Student: The target is an Actinomycetes carbon monoxide dehydrogenase E protein, or possibly one domain of it.

Target sequence: MLRRRRPARPELVLLCDVSGSVSGFSDFTMLLVQALHDQFSKVRMFAFVNRIDEVTRLLVHGAADPEGLGARIRAEATLTGWHGSSDYGVALGEFAERYGDAVGPRTTVFVLGDARTNMSDPNLPAVRHLTERARRVYWLNPEARSHWGTGDSAALAYAELAEMHECRNARQLGDIVGRLLPI

Starting minibinder: MSDEFFDELSDDELVELLRALGMTDEELARRERIPDRARRELYKMIAKELAEDSPAFIEWVRARR

Here is the predicted structure of the unmutated complex.
């Protein structure tokens, strides 16, 4: 009997850019959590613009009121000073420094955001570090694939390190989630 | 179309609608592993997105009458 026990369920980390798409963010975040909830033993959620902070508590209420999640994120952004332009490099660097214990060899990470850096350093070393520590790193990008790498988009550079998926609508989200299951 | 319309469809009717709106059997099969309640919510969101300005949706509704 070589297989008596299943491996422990992996852990889920959500890294959410809240700078640009709050209403669409709430729909996709809640659907993703609902679809994957039973596949993970632990779920943690972090939100960022340039600074990053843990907002796992928002998932509890968001499941009961998906439309309210966007409003709670906007309220959190106002109170905590999440404002200005996105800075993925600073946010991902700060995540590695302050929340390094959130990510290990059984952690699946989803980065939710368009990868637009507003001409700031994308900090590819921080993303590489994340991919080396995590079991998997997926990046769900709400922009059409034809826009990746245009203007201030670092999407093509991030896609070299993390598996990036276009995720503009529910059909695409469903296809992505369906392929990730089972664990 | 309102969320109420899609909420009233049975699971079988919702899948039939998705096929009529262009989802393939291969796409539907890939989503079968999603837990039932989450899959139903996802299917309603997809149907709502595909139904917008869709002649196929109008025809499906009329035939269902």
């Amino acid at each position: 009997m070589l297989r008596r026990r299943r491996p422990a369920r992996p852990e889920l980390v959500l890294l959410c850019d809240v700078s640009g798409s709050v209403s669409g963010f709430s729909d996709f975040t809640m659907l993703l959590v609902q679809a994957l909830h039973d596949q993970f033993s632990k779920v943690r959620m972090f939100a960022f613009v340039n600074r990053i902070d843990e907002v796992t508590r928002l998932l509890v209420h968001g499941a009961a009121d998906p439309e309210g999640l966007g409003a709670r994120i906007r309220a959190e952004a106002t109170l905590t000073g999440w404002h200005g332009s996105s800075d993925y490099g600073v946010a991902l660097g700060e995540f590695a420094e302050r929340y390094g214990d959130a990510v290990g060899p059984r952690t699946t990470v989803f980065v939710l955001g368009d990868a637009r850096t507003n001409m700031s350093d994308p900090n590819l070393p921080a993303v590489r570090h994340l991919t080396e520590r995590a079991r998997r790193v997926y990046w769900l990008n709400p922009e059409a694939r034809s826009h990746w790498g245009t203007g201030d988009s670092a999407a093509l550079a991030y896609a070299e390190l993390a598996e990036m998926h276009e995720c503009r609508n529910a059909r695409q989200l469903g296809d992505i989630v369906g392929r990730l299951l089972p664990i | 179309m309102s969320d109420e319309f899609f909420d009233e469809l049975s699971d079988d009717e919702l899948v039939e609608l998705l096929r009529a709106l262009g989802m393939t059997d291969e796409e539907l099969a890939r989503r079968e592993r999603i837990p039932d309640r989450a899959r139903r919510e996802l299917y309603k969101m997809i149907a709502k997105e595909l139904a917008e300005d869709s002649p196929a949706f109008i025809e499906w509704v009329r035939a269902r009458r």

All structures and binding outcomes here are computer predictions, not measurements.

How does the binder fare with p.Arg33Met + p.Pro35Tyr?

Tutor: Predicted binding is greatly reduced, and the starting design remains the template. Binder Arg33 originally hydrogen-bonds to the backbone of target Gly178 and Leu181, while loop residue Pro35 only grazes the target. Methionine cannot make those bonds, but the new design has no reliable placement, so neither replacement can be singled out.

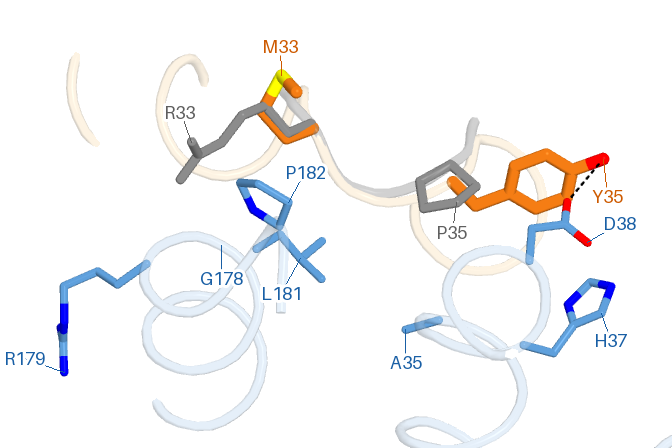
Binder replacements p.Arg33Met + p.Pro35Tyr near target Ala35, Gly178 and Leu181, with old side chains gray, new ones orange and target residues blue. Dashes in these pictures mark polar contacts in a single prediction; the text counts only contacts that most of the models share.

Student: What does p.Met45Gln do?

Tutor: It is predicted to be helpful, and this design becomes the template. In the binder's fourth helix, Gln45 rests against target Leu31 and Ala170 just as methionine does. A polar tip replaces a greasy one, but the contacts don't explain the gain.

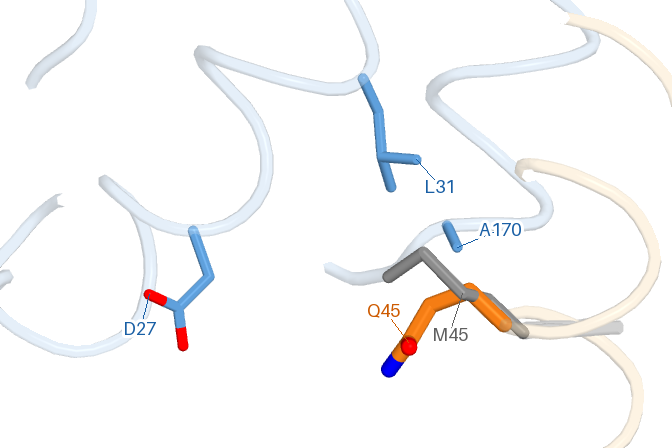
p.Met45Gln beside target Leu31 and Ala170.

Student: And p.Met23Leu + p.Glu41Ile?

Tutor: The modelled interface improves, and both enter the template. Two marginal contacts firm up: binder Leu23 lies against target Arg171, and Ile41 against target Leu31. Trading a charge for hydrocarbon plausibly suits that nonpolar patch, though the credit cannot be divided. Binder Pro35 and Ala38 also gain contact with target Leu36, while packing against Leu181 is lost.

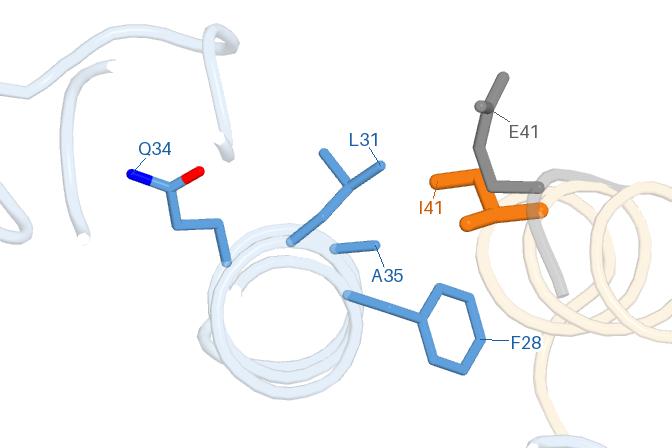
p.Glu41Ile near target Phe28, Leu31 and Gln34.

Student: What happens with p.Leu42Val?

Tutor: The predicted effect is negative, so leucine stays. From the fourth helix it reaches target Phe28, Ala170 and Gly174, whereas valine meets only Leu32. The shorter side chain seems unable to span that surface.

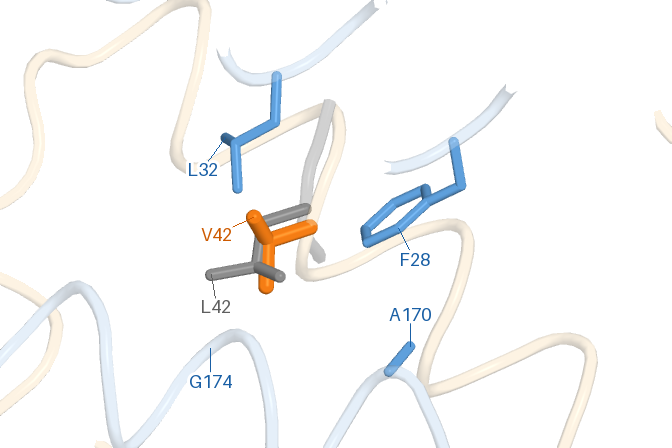
p.Leu42Val among target Phe28, Leu32, Ala170 and Gly174.

Student: How about p.Ile34Leu?

Tutor: Predicted binding is essentially unchanged, and the template keeps isoleucine. Ile34, in a binder loop, sits on target Val177 and Gly178; leucine merely brushes Leu36, Val177 and Ile183. Close packing here may be dispensable.

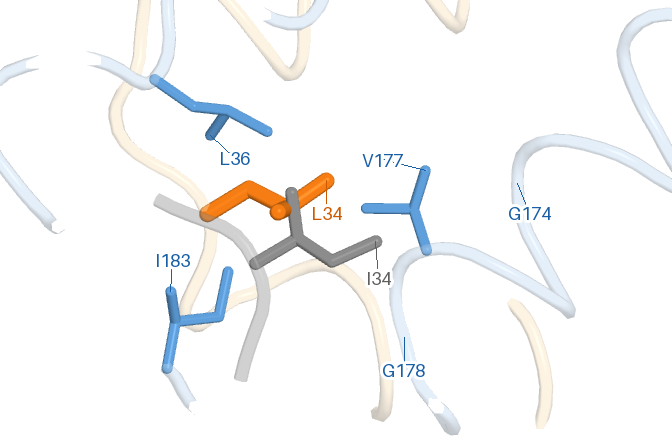
p.Ile34Leu near target Leu36, Val177, Gly178 and Ile183.

Student: What comes of p.Leu42Tyr + p.Ile46Met?

Tutor: The modelled interface deteriorates sharply, and neither is kept. Tyr42 hydrogen-bonds to the backbone of target Leu31 and touches Ala35, Leu173 and Val177, but gives up leucine's partners. Met46 retains target Arg171 and loses Ala170. Binder Pro35 and Ala38 also leave target Leu36, suggesting that the new contacts come at the cost of the overall fit.

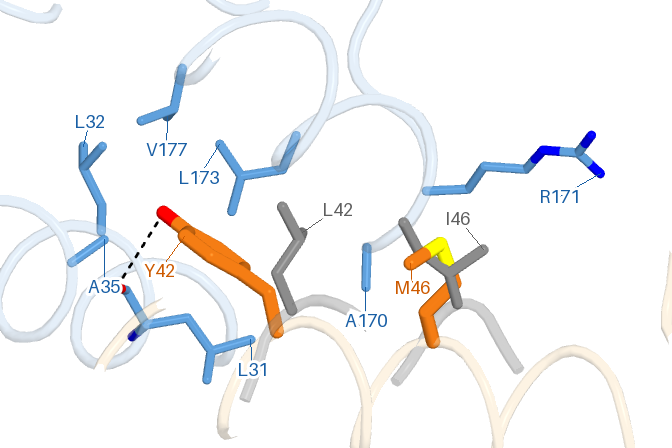
p.Leu42Tyr + p.Ile46Met near target Leu31, Ala170, Arg171 and Val177.

Student: And p.Arg31Leu + p.Gln45Met + p.Ile46Thr?

Tutor: Together they are predicted to be harmless but no help, so the template stands. Leu31, in the binder's third helix, keeps target Gly174 but loses Asp175 and arginine's hydrogen bond to the Arg171 backbone. Met45 touches target Phe28 and Ala170, as glutamine does in this template, and Thr46 loses Ala170. Binder Arg30 gains packing on Asp175 and Gly178, so gains and losses may cancel.

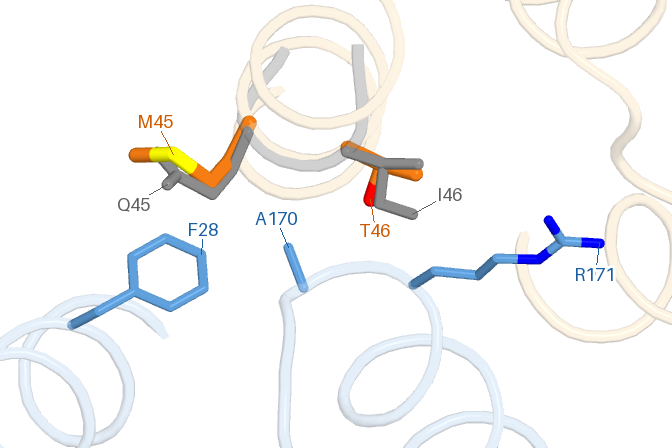
p.Gln45Met + p.Ile46Thr beside target Phe28, Ala170 and Arg171.

Student: What about p.Leu23Tyr + p.Glu49Thr + p.Leu50Ala?

Tutor: This set is predicted to be very harmful and is dropped. In the template, Leu23 leans on target Arg171, Leu50 skims it, and Glu49 hydrogen-bonds to the backbone of Ala170. Threonine may be too short for that bond, but the model cannot place this binder with confidence, leaving the cause open.

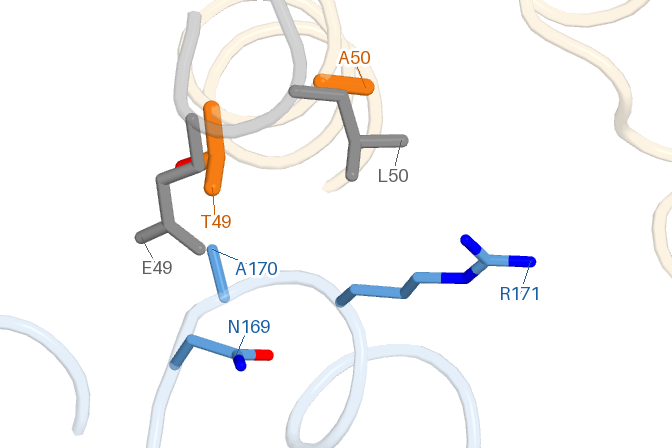
p.Glu49Thr + p.Leu50Ala near target Asn169, Ala170 and Arg171.

Student: How does p.Gly22Asp + p.Leu23Trp turn out?

Tutor: Predicted binding is reduced, and the template's loop stays. The backbone of binder Gly22 hydrogen-bonds to target Arg171. Asp22 makes no lasting contact, despite a charge that could attract arginine, and Trp23 hardly reaches it. Losing glycine's flexibility or adding a bulky ring could each reshape the loop.

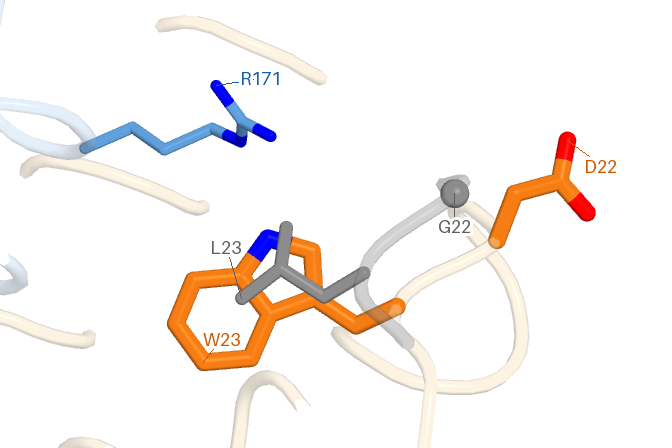
p.Gly22Asp + p.Leu23Trp beside target Arg171.

Student: And p.Leu42Met?

Tutor: The modelled interface deteriorates, so Leu42 remains. Methionine keeps target Gly174 and adds Leu32 and Val177, but loses Phe28 and Ala170, as valine and tyrosine do. Leucine's shape appears to matter beyond its hydrophobicity.

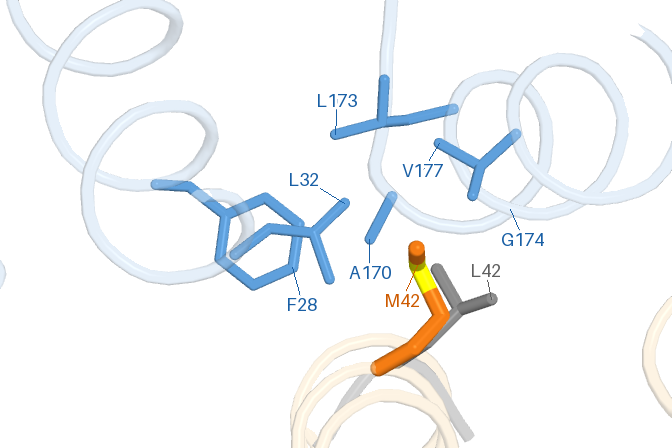
p.Leu42Met among target Phe28, Leu32, Gly174 and Val177.

Student: What is the effect of p.Arg30Pro + p.Arg31Gln + p.Glu49Tyr?

Tutor: The predicted effect is strongly negative, and none carries forward. They alter three polar links: binder Arg30's salt bridge to target Asp175, and the hydrogen bonds from Arg31 and Glu49 to the target backbone. Proline may also distort the third helix. No trustworthy binding arrangement emerges to tell these possibilities apart.

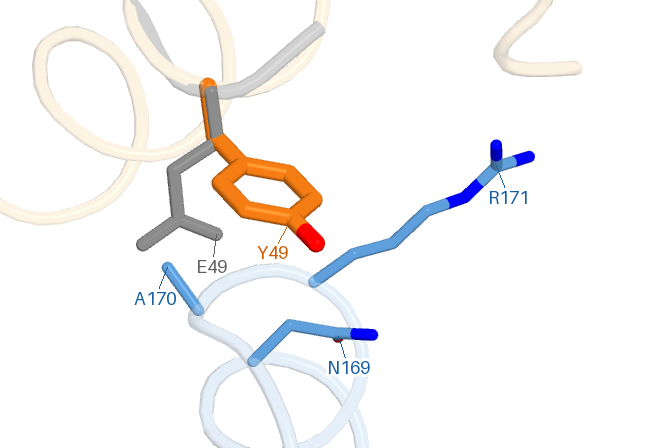
p.Glu49Tyr, laid onto the template's pose, near target Asn169, Ala170 and Arg171.

Student: And p.Glu27Lys + p.Arg37Thr + p.Leu50Phe?

Tutor: Predicted binding is much reduced, leaving the template as it is. Binder Glu27 forms a salt bridge with target Arg171; lysine reverses the charge and makes no stable contact. Thr37 loses a faint touch on target Ala35, while Phe50 gains packing on Arg171. The broken salt bridge is a likely cause, though it isn't tested alone.

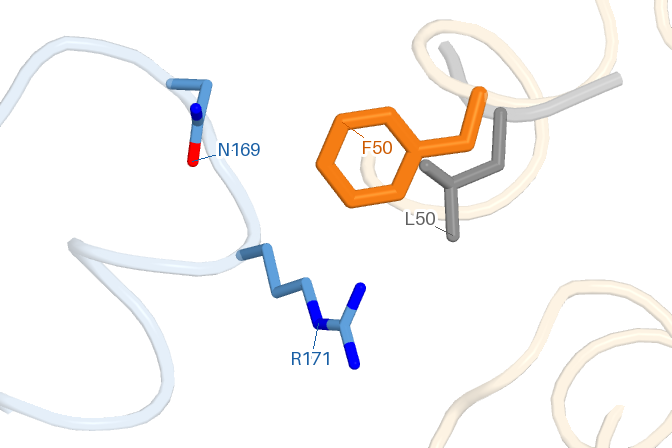
p.Leu50Phe beside target Asn169 and Arg171.

Student: What does p.Gln45Met do by itself?

Tutor: It is predicted to be very harmful, so glutamine stays. Methionine keeps target Ala170 but exchanges Phe28 for Leu31. In the earlier neutral combination, Met45 retains Phe28, so its effect may depend on neighboring residues. This small shift hardly explains so large a drop.

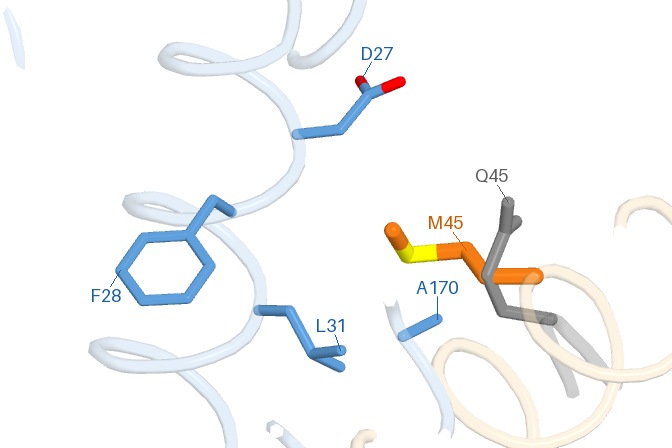
p.Gln45Met near target Phe28, Leu31 and Ala170.

Student: How about p.Arg30Asn + p.Arg31Leu + p.Asp36Glu?

Tutor: Predicted binding is improved, and all three join the template. Asn30 trades the salt bridge with target Asp175 for a hydrogen bond and lies against Gly178 and Arg179. Leu31 retains only target Gly174, and binder position 36 makes no regular contact either way. Removing positive charge near target Arg171 and Arg179 may help, but no replacement is isolated.

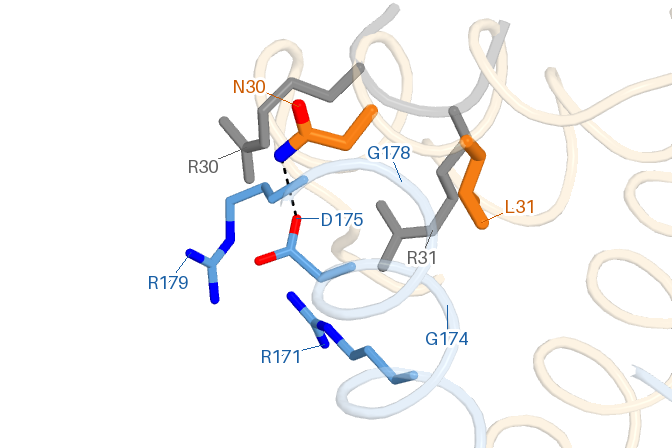
p.Arg30Asn + p.Arg31Leu near target Arg171, Gly174, Asp175 and Arg179.

Student: What follows from p.Ile46Tyr?

Tutor: The modelled interface deteriorates badly, so isoleucine is retained. Tyrosine keeps target Ala170 and Arg171, adding Gly174 and a hydrogen bond to the Arg171 backbone. However, binder Gly22 loses its bond to Arg171, and Asn30 its bond to Asp175. The large ring probably displaces these neighboring contacts.

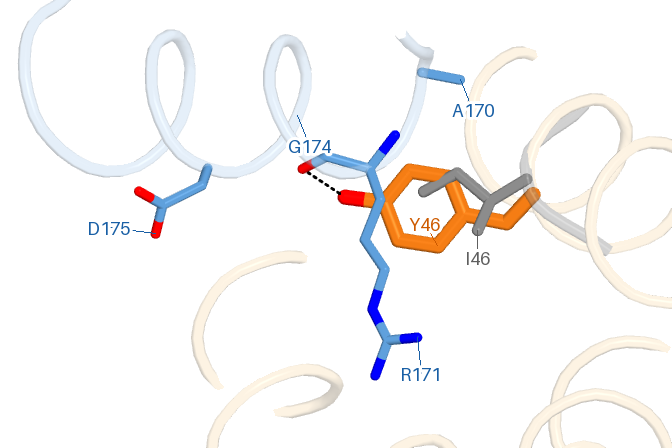
p.Ile46Tyr among target Ala170, Arg171, Gly174 and Asp175.

Student: And p.Asn30Arg + p.Ile41Phe + p.Ile46Thr?

Tutor: The predicted effect is heavily negative, and none is adopted. Arg30 restores the salt bridge to target Asp175 but sits close to positively charged Arg179, while binder Glu27 nears negatively charged Asp175. Phe41 meets target Leu31 and Gln34 instead of isoleucine's current partners, Phe28 and Leu32, and Thr46 loses Ala170. Repulsion and poorer packing may both contribute.

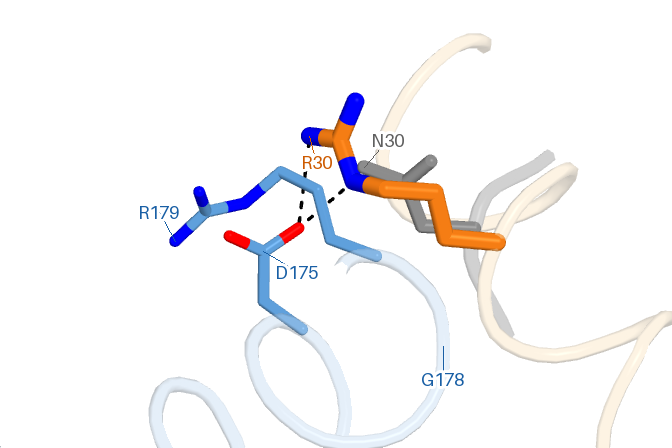
p.Asn30Arg beside target Asp175, Gly178 and Arg179.

Student: Which design is best overall, and what does this target want?

Tutor: The best carries p.Met23Leu + p.Arg30Asn + p.Arg31Leu + p.Asp36Glu + p.Glu41Ile + p.Met45Gln. Its predicted binding is greatly improved over the start, and its interface is modelled with confidence.

Final sequence: MSDEFFDELSDDELVELLRALGLTDEELANLERIPERARRILYKQIAKELAEDSPAFIEWVRARR

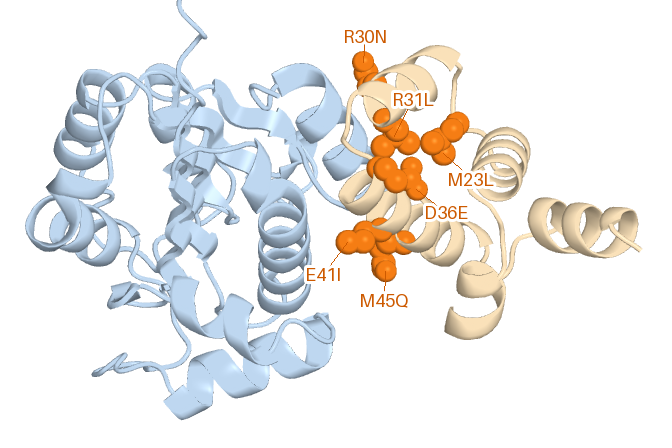
The final complex, with the target pale blue, the binder pale orange and side chains that differ from the start as orange spheres.

Tutor: The predictions favor medium-sized, branched hydrophobic residues along the binder's fourth helix: Ile41 and Leu42 against target Phe28 and Leu32, and Ile46 against Ala170 and Arg171. Beside them, Gln45 is preferred to methionine, and Glu49 bonds to the Ala170 backbone.

Around target Arg171, they favor the binder's Gly22 backbone, Leu23 and a negative charge at position 27. Neutral Asn30 and Leu31 suit the stretch from target Gly174 to Arg179, though their support comes from a combination. Binder Arg33 bonds to the Gly178 backbone, Pro35 and Ala38 cover target Leu36, and position 34 accepts isoleucine or leucine.

The predictions argue against shortening or lengthening Leu42 and against tyrosine at 46. Less certainly, they disfavor aromatic rings at 23, 41 and 42, a positive charge at 27 and proline at 30. An added hydrogen bond is not expected to help if the side chain making it displaces existing contacts.